The binder covered a patch of strands and loops on the CBM20 domain of rat starch-binding domain-containing protein 1. Aromatic and aliphatic side chains lay there beside a polar turn bearing a lysine and neighbouring glutamates.

Target sequence: SVKPRQVSIQFKVHYSTSTDVQFIAVTGDHESLGGWNTYIPLHYCKDGLWSHSVFLPADTVVEWKFVLVENKEVTRWEECSNRRLQTGHEDKVVHGWWGI

Starting antibody Fv: VH: QVQLVQSGAEVKKPGSSVKVSCKASGGTSRSYDISWVRQAPGQGLEYLGWIIHIAGIIKYNEKFKGRVTITADKSTSTAYMELSSLRSEDTAVYYCARIDLPVNEHYSYLYWGQGTMVTVSS VL: DVVMTQSPLSLPVTLGQPASISCRSSQSLLSSNGINRLYWFQQRPGQSPRRLIYKASNRASGVPDRFSGSGSGTDFTLKISRVEAEDVGVYYCMQSFQSIETFGQGTKLEIK

Backbone model:
């Protein structure tokens, strides 16, 4: 069978959380980003950097945003328009600035 | 549809440890984000702790003073709860429940495992 | 810890009659974004808990519309408009305002 080509998209953002129950996640319109109903948590790396990779279909346009989750509740959405990503044919790194 | 299947009943001696597993099936990549709750016979529900594995967040009920260890294995979609230095008071049914905190919270605690009876007796 | 207090602890009800269960928390469960971090669960005899209500008043998927939740802050109520035989069990409120959730003592609903 033929499956859609996938690319790995690494989402990165700097955000200094203030409690040990806060984390950053990504959500978006594609089912692999939770379909605006769920989210994908990011790993905490260091120095406030959060990062995680998600497989998405190649040559696809997705809308997405970062969210702040605190104590298992989304408490803050990015204060910007929905972000737009065209995946293309190659793996990508997307380094967002919160709110911009 | 998500289903949580827990490991089978265990009989343990005081001072030993037990490790209960909770395997998610039919779920998303976050199916190993799990809360653990117990219920002693004839008693109410008592929270042990929870894990959000990708974010690296684990929280424990301080009542247990480090006797509880919660882990997850993403490759098998399985979460684990280990309780050490067992006492007779730890005899209970141990439940896992899925943490699925979507942006509107309507999936959280929707799915519970079937429970694992742990009996601590000499 | 947030202490959750349920009333009554035992609730015998005639089939078809309404039932009401009160839950009070020792501190407000209203988060800064206006959400009451309060859940209701049903545990039928011999079964795992089942979520009925989330965010104080939102009915979970598959829960009959005879169940409703209300309240805010520290005082919450679960109502069953007409009790059916399948409603027998223990009902728990739970706060998820703190990082470690706590449950009320439970209310045992029985048909008399």
């Amino acid at each position: 069978s033929v499956k859609p080509r996938q690319v790995s998209i690494q989402f990165k953002v700097h955000y200094s959380t203030s409690t040990d129950v806060q984390f950053i996640a990504v959500t978006g319109d594609h089912e692999s980003l939770g379909g605006w109903n769920t989210y994908i948590p990011l790993h905490y790396c260091k120095d406030g950097l959060w990062s995680h990779s998600v497989f998405l279909p190649a040559d696809t346009v997705v809308e997405w945003k970062f969210v702040l989750v605190e104590n298992k509740e989304v408490t803050r959405w990015e204060e910007c328009s929905n972000r737009r990503l065209q995946t293309g044919h190659e793996d990508k790194v997307v380094h967002g600035w919160w709110g911009i | 549809q998500v289903q949580l299947v827990q490991s089978g009943a265990e009989v343990k001696k005081p001072g030993s440890s037990v490790k209960v597993s909770c395997k998610a099936s039919g779920g998303t990549s976050r199916s190993y984000d799990i809360s653990w709750v117990r219920q002693a016979p004839g008693q109410g529900l008592e929270y042990l702790g929870w894990i959000i594995h990708i974010a690296g967040i684990i929280k424990y009920n301080e009542k247990f003073k480090g006797r509880v260890t919660i882990t997850a294995d993403k490759s098998t979609s399985t979460a684990y709860m280990e309780l050490s230095s067992l006492r007779s008071e730890d005899t209970a049914v141990y439940y896992c429940a899925r943490i699925d905190l979507p942006v509107n919270e309507h999936y959280s605690y929707l799915y519970w495992g079937q429970g694992t009876m742990v009996t601590v007796s000499s | 810890d947030v202490v959750m207090t349920q009333s009554p602890l035992s609730l015998p009800v005639t089939l078809g009659q309404p039932a009401s269960i009160s839950c009070r928390s020792s501190q407000s469960l209203l988060s800064s974004n206006g959400i009451n971090r309060l859940y209701w669960f049903q545990q039928r005899p011999g079964q795992s808990p089942r979520r009925l209500i989330y965010k104080a008043s939102n009915r979970a998927s598959g829960v009959p519309d005879r169940f409703s939740g209300s309240g805010s802050g520290t005082d919450f109520t679960l109502k069953i408009s007409r009790v059916e035989a399948e409603d027998v069990g223990v009902y728990y409120c739970m706060q998820s305002f703190q990082s470690i959730e706590t449950f009320g003592q439970g209310t045992k609903l029985e048909i008399k």

Residues were numbered sequentially along each chain. All structures and binding effects were model predictions, and experiments might show something different. Each round was compared with the baseline, the best design up to that point.

## Round 1: Both CDR1 loops

Heavy-chain Arg30Ile and Asp33Glu, with light-chain Asn33Arg, were expected to enhance affinity and were kept. Heavy-chain Ile30 rested against target Ile40, which the arginine had only grazed, and heavy-chain Glu33 reached a new salt bridge with target Lys72. Light-chain position 33 traded a hydrogen bond to target Glu73 for one to the target Thr75 backbone. The contributions could not be separated here.

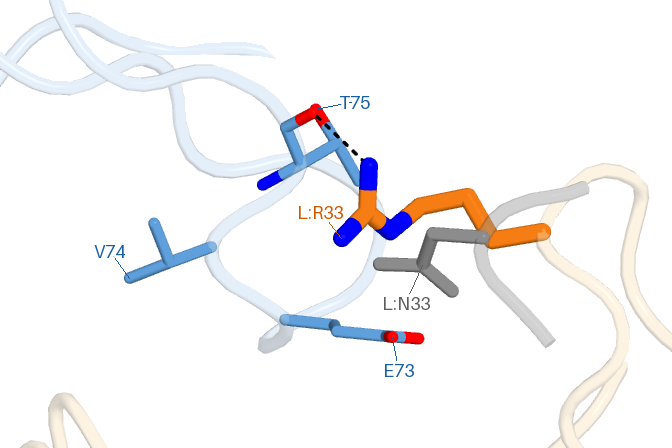
Light-chain Asn33Arg, with the old side chain gray, the new one orange, and target Glu73, Val74 and Thr75 blue. These views use one predicted model apiece and draw its polar contacts as dashes; the description keeps to bonds found in a majority of the models.

## Round 2: Heavy-chain 52

With heavy-chain Ile52Trp, computed binding went down sharply, and the baseline stood. Isoleucine had lain against target Phe23, whereas the variant could not be placed reliably. The indole may have been too bulky.

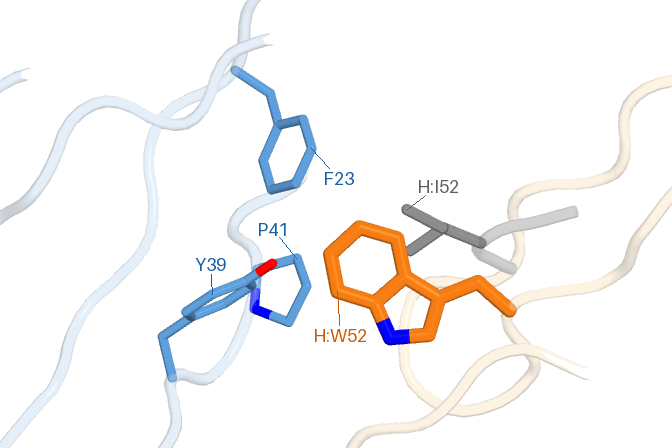
Heavy-chain Ile52Trp with target Phe23, Tyr39 and Pro41.

## Round 3: Light-chain 37

Light-chain Arg37Trp raised computed binding and entered the baseline. Arginine had formed a salt bridge with target Glu73 and a hydrogen bond to the target Asn71 backbone. Tryptophan instead hydrogen-bonded to target Glu70 and lay across all of these residues, so broader packing perhaps compensated for the lost charge pair.

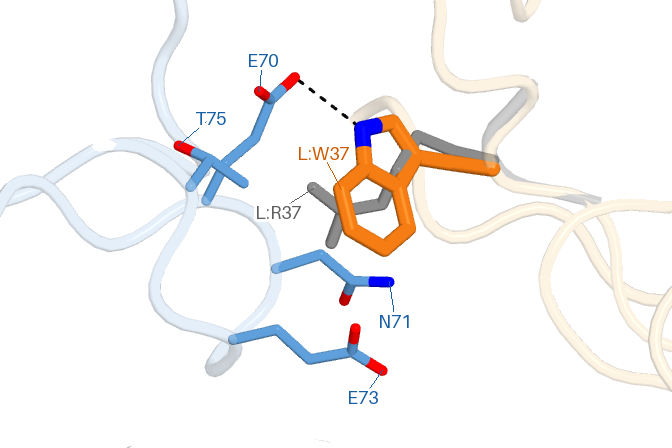
Light-chain Arg37Trp with target Glu70, Asn71 and Glu73, the old binder overlaid on the new pose.

## Round 4: CDR-H2 and both CDR3 loops

Heavy-chain Trp50Asp and Leu101Val, with light-chain Phe97Met, were expected to reduce affinity greatly and were discarded. Heavy-chain Trp50 had touched target Lys72, and heavy-chain Leu101 had engaged target Tyr39, while light-chain Phe97 only brushed target Val21. No dependable arrangement emerged for the variant, leaving the cause unresolved.

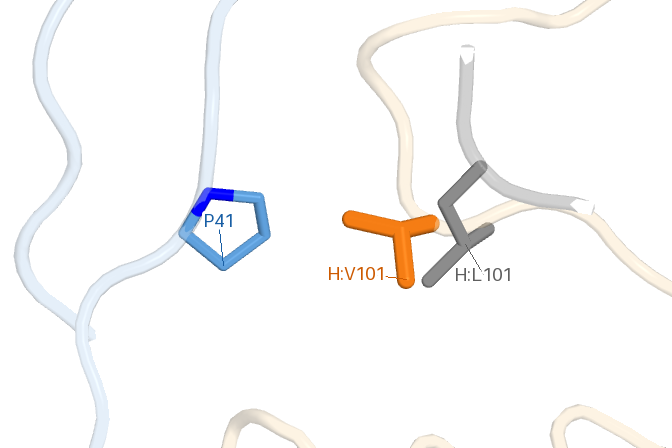
Heavy-chain Leu101Val with target Pro41, the old binder overlaid on the new pose.

## Round 5: Heavy-chain 103

Heavy-chain Val103Ala left computed binding about the same and was not adopted. Alanine lost contact with target Val74 but kept the backbone hydrogen bond to target Asn37 and still met target Thr27, Thr38, Tyr39 and Trp77. Valine's extra methyl groups therefore seemed dispensable.

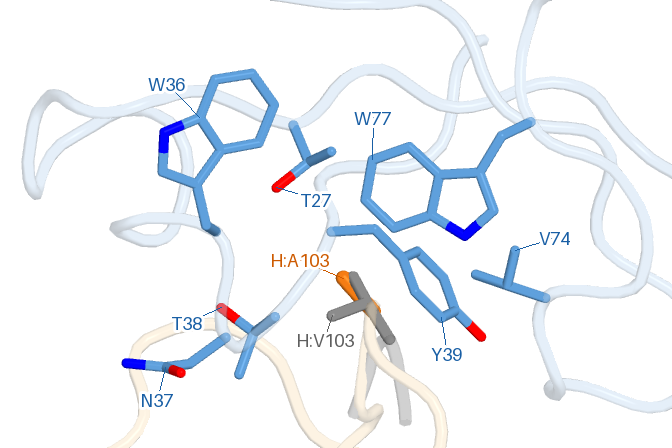
Heavy-chain Val103Ala with target Thr27, Asn37, Tyr39, Val74 and Trp77.

## Round 6: CDR-H2 and CDR-L3

Computed binding went up with heavy-chain Ala55Ser and light-chain Phe97Ile, and both were carried forward. Serine preserved alanine's contacts with target Pro41 and His43 and added a hydrogen bond to the proline's backbone. The isoleucine, like the phenylalanine, only skimmed the target. The new hydroxyl offered a plausible explanation, although it was not tested alone.

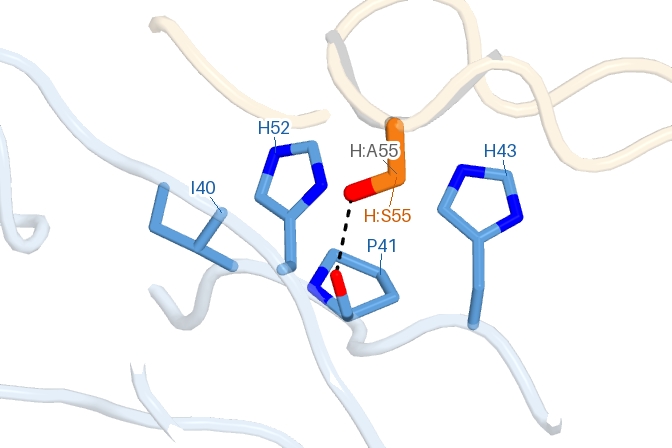
Heavy-chain Ala55Ser with target Ile40, Pro41, His43 and His52.

## Round 7: Heavy-chain 109

Heavy-chain Tyr109Glu was expected to enhance affinity slightly and was retained. Neither the baseline tyrosine nor the glutamate touched the target consistently, so direct contacts did not explain the gain.

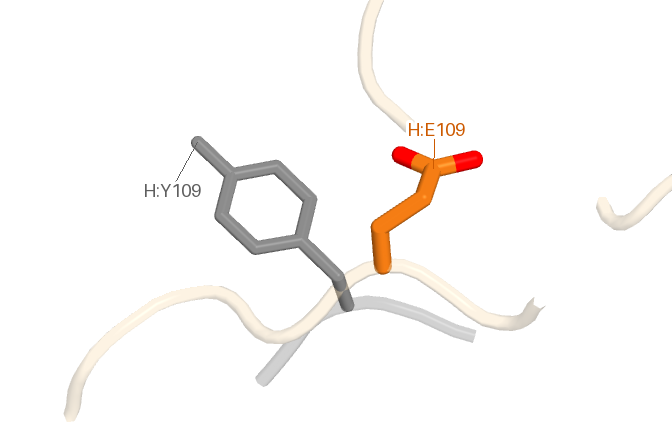
Heavy-chain Tyr109Glu, with no target residue near enough to draw.

## Round 8: CDR-H2 and CDR-L1

Combining heavy-chain Trp50Asp and Ser55Met with light-chain Trp37Tyr sent computed binding far down, and the set was dropped. Aspartate lost tryptophan's contact with target Lys72. Methionine spread onto target Leu42 but gave up the hydrogen bond to target Pro41, while tyrosine engaged target Glu70 and left target Glu73. Heavy-chain Trp50Asp also featured in the steep loss of round 4, making it a suspect without isolating it.

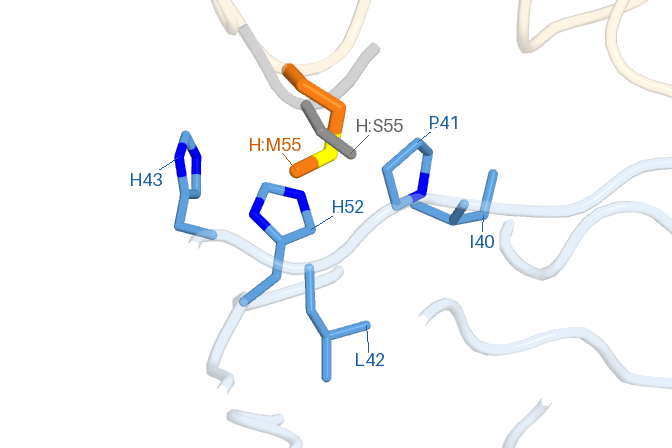
Heavy-chain Ser55Met with target Pro41, Leu42, His43 and His52.

## Round 9: Heavy-chain 105

Predicted affinity held roughly steady after heavy-chain Glu105Ser, so glutamate stayed. It had lacked a persistent partner, whereas serine hydrogen-bonded to the target Val74 backbone. That bond may merely have replaced one to water.

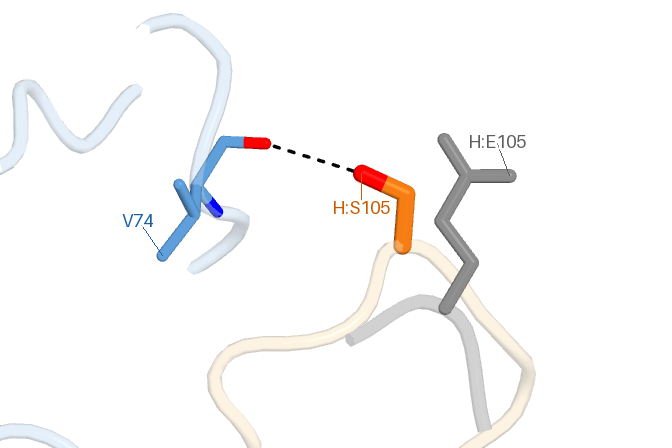
Heavy-chain Glu105Ser with target Val74.

## Round 10: Light-chain 37

The reversion light-chain Trp37Arg was expected to enhance affinity and was accepted. Tryptophan had by now lost its hydrogen bond to target Glu70 and simply leaned on target Asn71 and Glu73. Arginine restored the bond to the asparagine's backbone and the salt bridge with target Glu73. Since round 3 favored the opposite substitution, the preference probably depended on the surrounding interface.

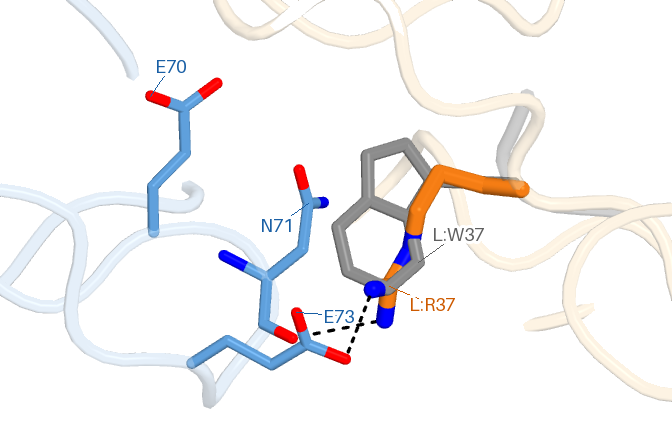
Light-chain Trp37Arg with target Glu70, Asn71 and Glu73.

## Round 11: Heavy-chain 59

Heavy-chain Lys59Tyr made little difference to computed binding and was set aside. Tyrosine hydrogen-bonded to target Asp20, which lysine had scarcely reached. Losses elsewhere, including the contact between heavy-chain Ile52 and target Phe23, may have offset this.

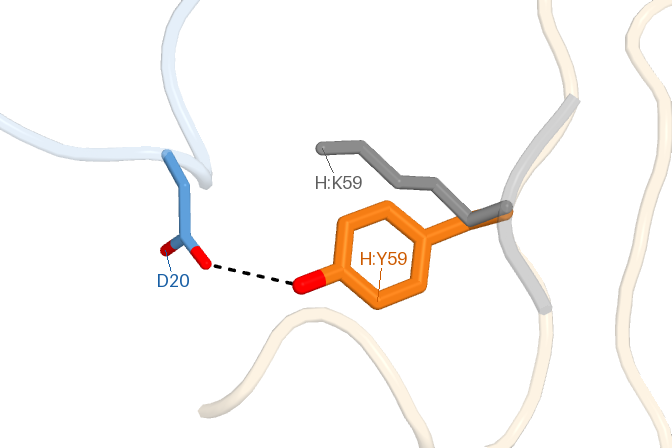
Heavy-chain Lys59Tyr with target Asp20.

## Round 12: Heavy-chain 33 and 103

Together, heavy-chain Glu33Tyr and Val103Leu were expected to reduce affinity, and neither was kept. Tyrosine still touched target Lys72 but could not form the salt bridge. Leucine maintained the backbone bond to target Asn37, gaining target Trp36 and losing target Val74. The missing charge pair was a plausible cause, though leucine's bulk could also have mattered.

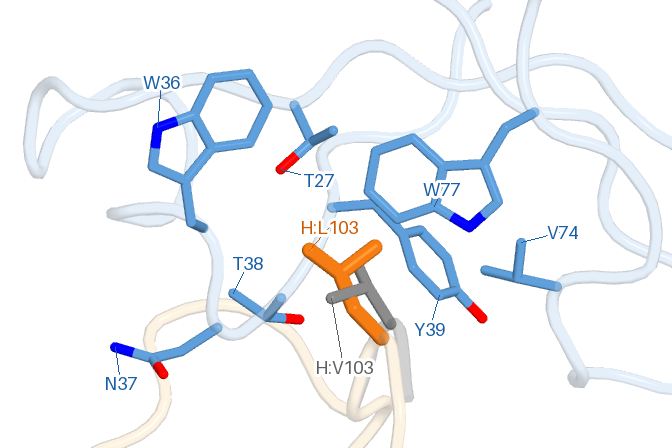
Heavy-chain Val103Leu with target Trp36, Asn37, Tyr39, Val74 and Trp77.

## Round 13: Heavy-chain 54

Computed binding hardly moved with heavy-chain Ile54Val, and the baseline was unchanged. Both side chains sat against target Ile40, suggesting that the smaller one supplied enough nonpolar surface.

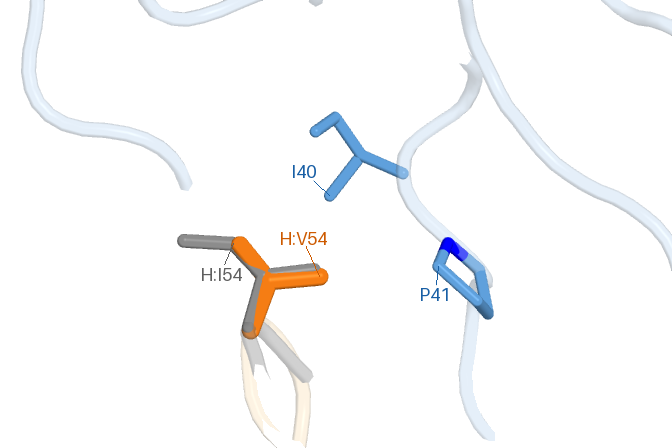
Heavy-chain Ile54Val with target Ile40 and Pro41.

## Round 14: Heavy-chain 30

The reversion heavy-chain Ile30Arg lowered computed binding and was rejected. Isoleucine had nestled against target Ser32, Gly34 and Ile40, whereas arginine offered only a hydrogen bond to the serine. This isolated a substitution from round 1 and suggested that nonpolar packing suited the site better than a long, charged side chain.

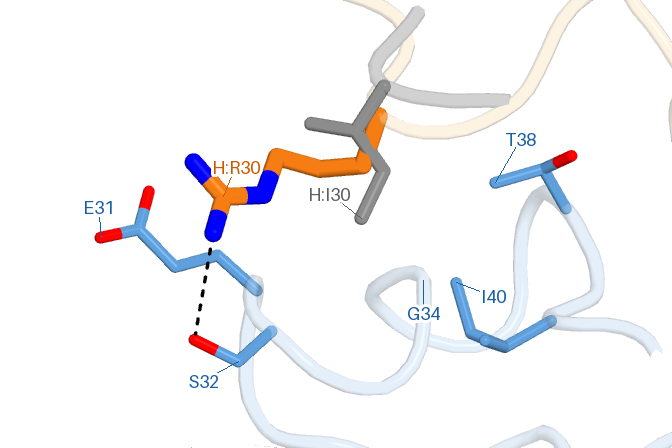
Heavy-chain Ile30Arg with target Ser32, Gly34 and Ile40.

## Round 15: Heavy-chain 56 and 103

Heavy-chain Gly56His and Val103Gln were expected to reduce affinity and went no further. Histidine, like glycine, made only glancing contact with target His43. Glutamine left valine's site around target Tyr39 and Trp77, and its backbone bonded to target Lys72 in place of target Asn37. A polar amide probably suited that aromatic site poorly, although the pairing left this uncertain.

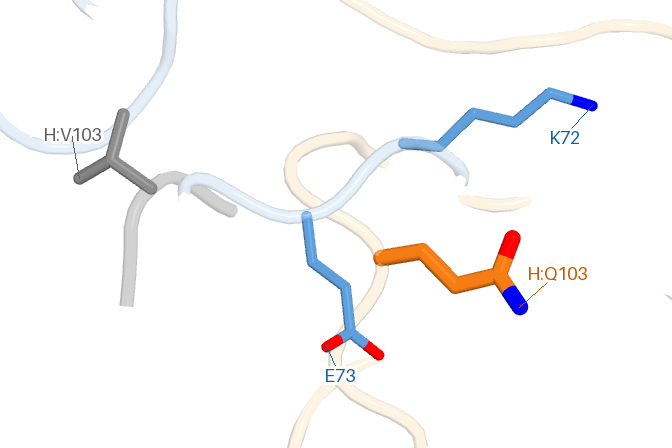
Heavy-chain Val103Gln with target Lys72 and Glu73, the old binder overlaid on the new pose.

## Round 16: CDR-H3 and CDR-L1

With heavy-chain Ile99Glu and Glu105Ser plus light-chain Arg37Trp, computed binding stayed about level, and the baseline remained. The glutamate added a salt bridge to target Lys72, and the serine bonded to the target Val74 backbone. Tryptophan bonded to target Glu70 but surrendered the salt bridge with target Glu73, while heavy-chain Trp50 lost contact with target Lys72. Gains and losses may have cancelled.

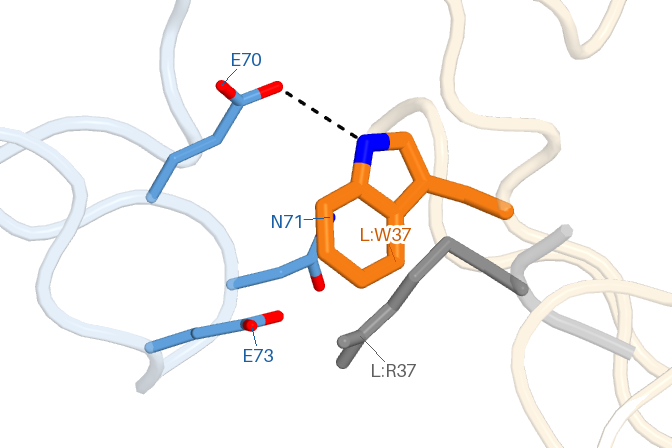
Light-chain Arg37Trp with target Glu70, Asn71 and Glu73.

## What the predictions favored

The best design came from round 10, with a confidently modelled interface and computed binding far above that of the start. It carried heavy-chain Arg30Ile, Asp33Glu, Ala55Ser and Tyr109Glu, with light-chain Asn33Arg and Phe97Ile.

Final sequence: VH: QVQLVQSGAEVKKPGSSVKVSCKASGGTSISYEISWVRQAPGQGLEYLGWIIHISGIIKYNEKFKGRVTITADKSTSTAYMELSSLRSEDTAVYYCARIDLPVNEHYSELYWGQGTMVTVSS VL: DVVMTQSPLSLPVTLGQPASISCRSSQSLLSSRGINRLYWFQQRPGQSPRRLIYKASNRASGVPDRFSGSGSGTDFTLKISRVEAEDVGVYYCMQSIQSIETFGQGTKLEIK

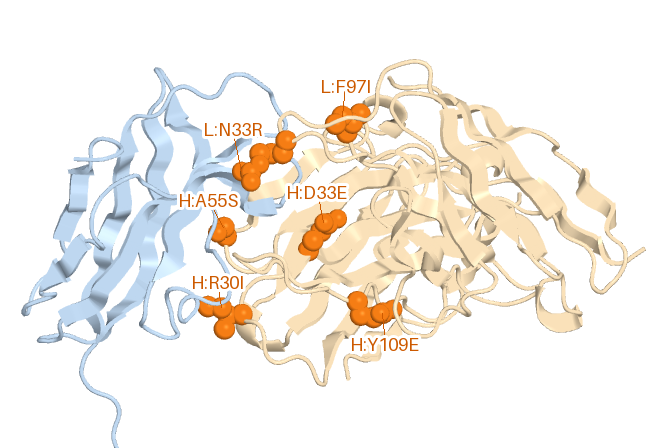
The final complex, with the target pale blue, the binder pale orange and side chains that differ from the start as orange spheres.

Around target Phe23, Ile40 and Pro41, the predictions favored branched aliphatic side chains at heavy-chain 30, 52 and 54, and probably a small hydrogen-bond donor at heavy-chain 55. Heavy-chain Leu101 covered target Tyr39, while valine or alanine at heavy-chain 103 fitted beside target Trp77 and paired its backbone with target Asn37.

At the polar turn, they favored complementary charges. Heavy-chain Glu33 and light-chain Glu101 paired with target Lys72, which heavy-chain Trp50 flanked. Light-chain Arg37 and Lys55 paired with target Glu73, although the choice between arginine and tryptophan at light-chain 37 appeared to depend on context.

The predictions argued against tryptophan at heavy-chain 52 and arginine at heavy-chain 30. From combined substitutions only, they also cautioned against aspartate at heavy-chain 50, glutamine at heavy-chain 103 and removing the acid at heavy-chain 33. Extra hydrogen bonds from heavy-chain 59 or 105 brought no clear predicted benefit.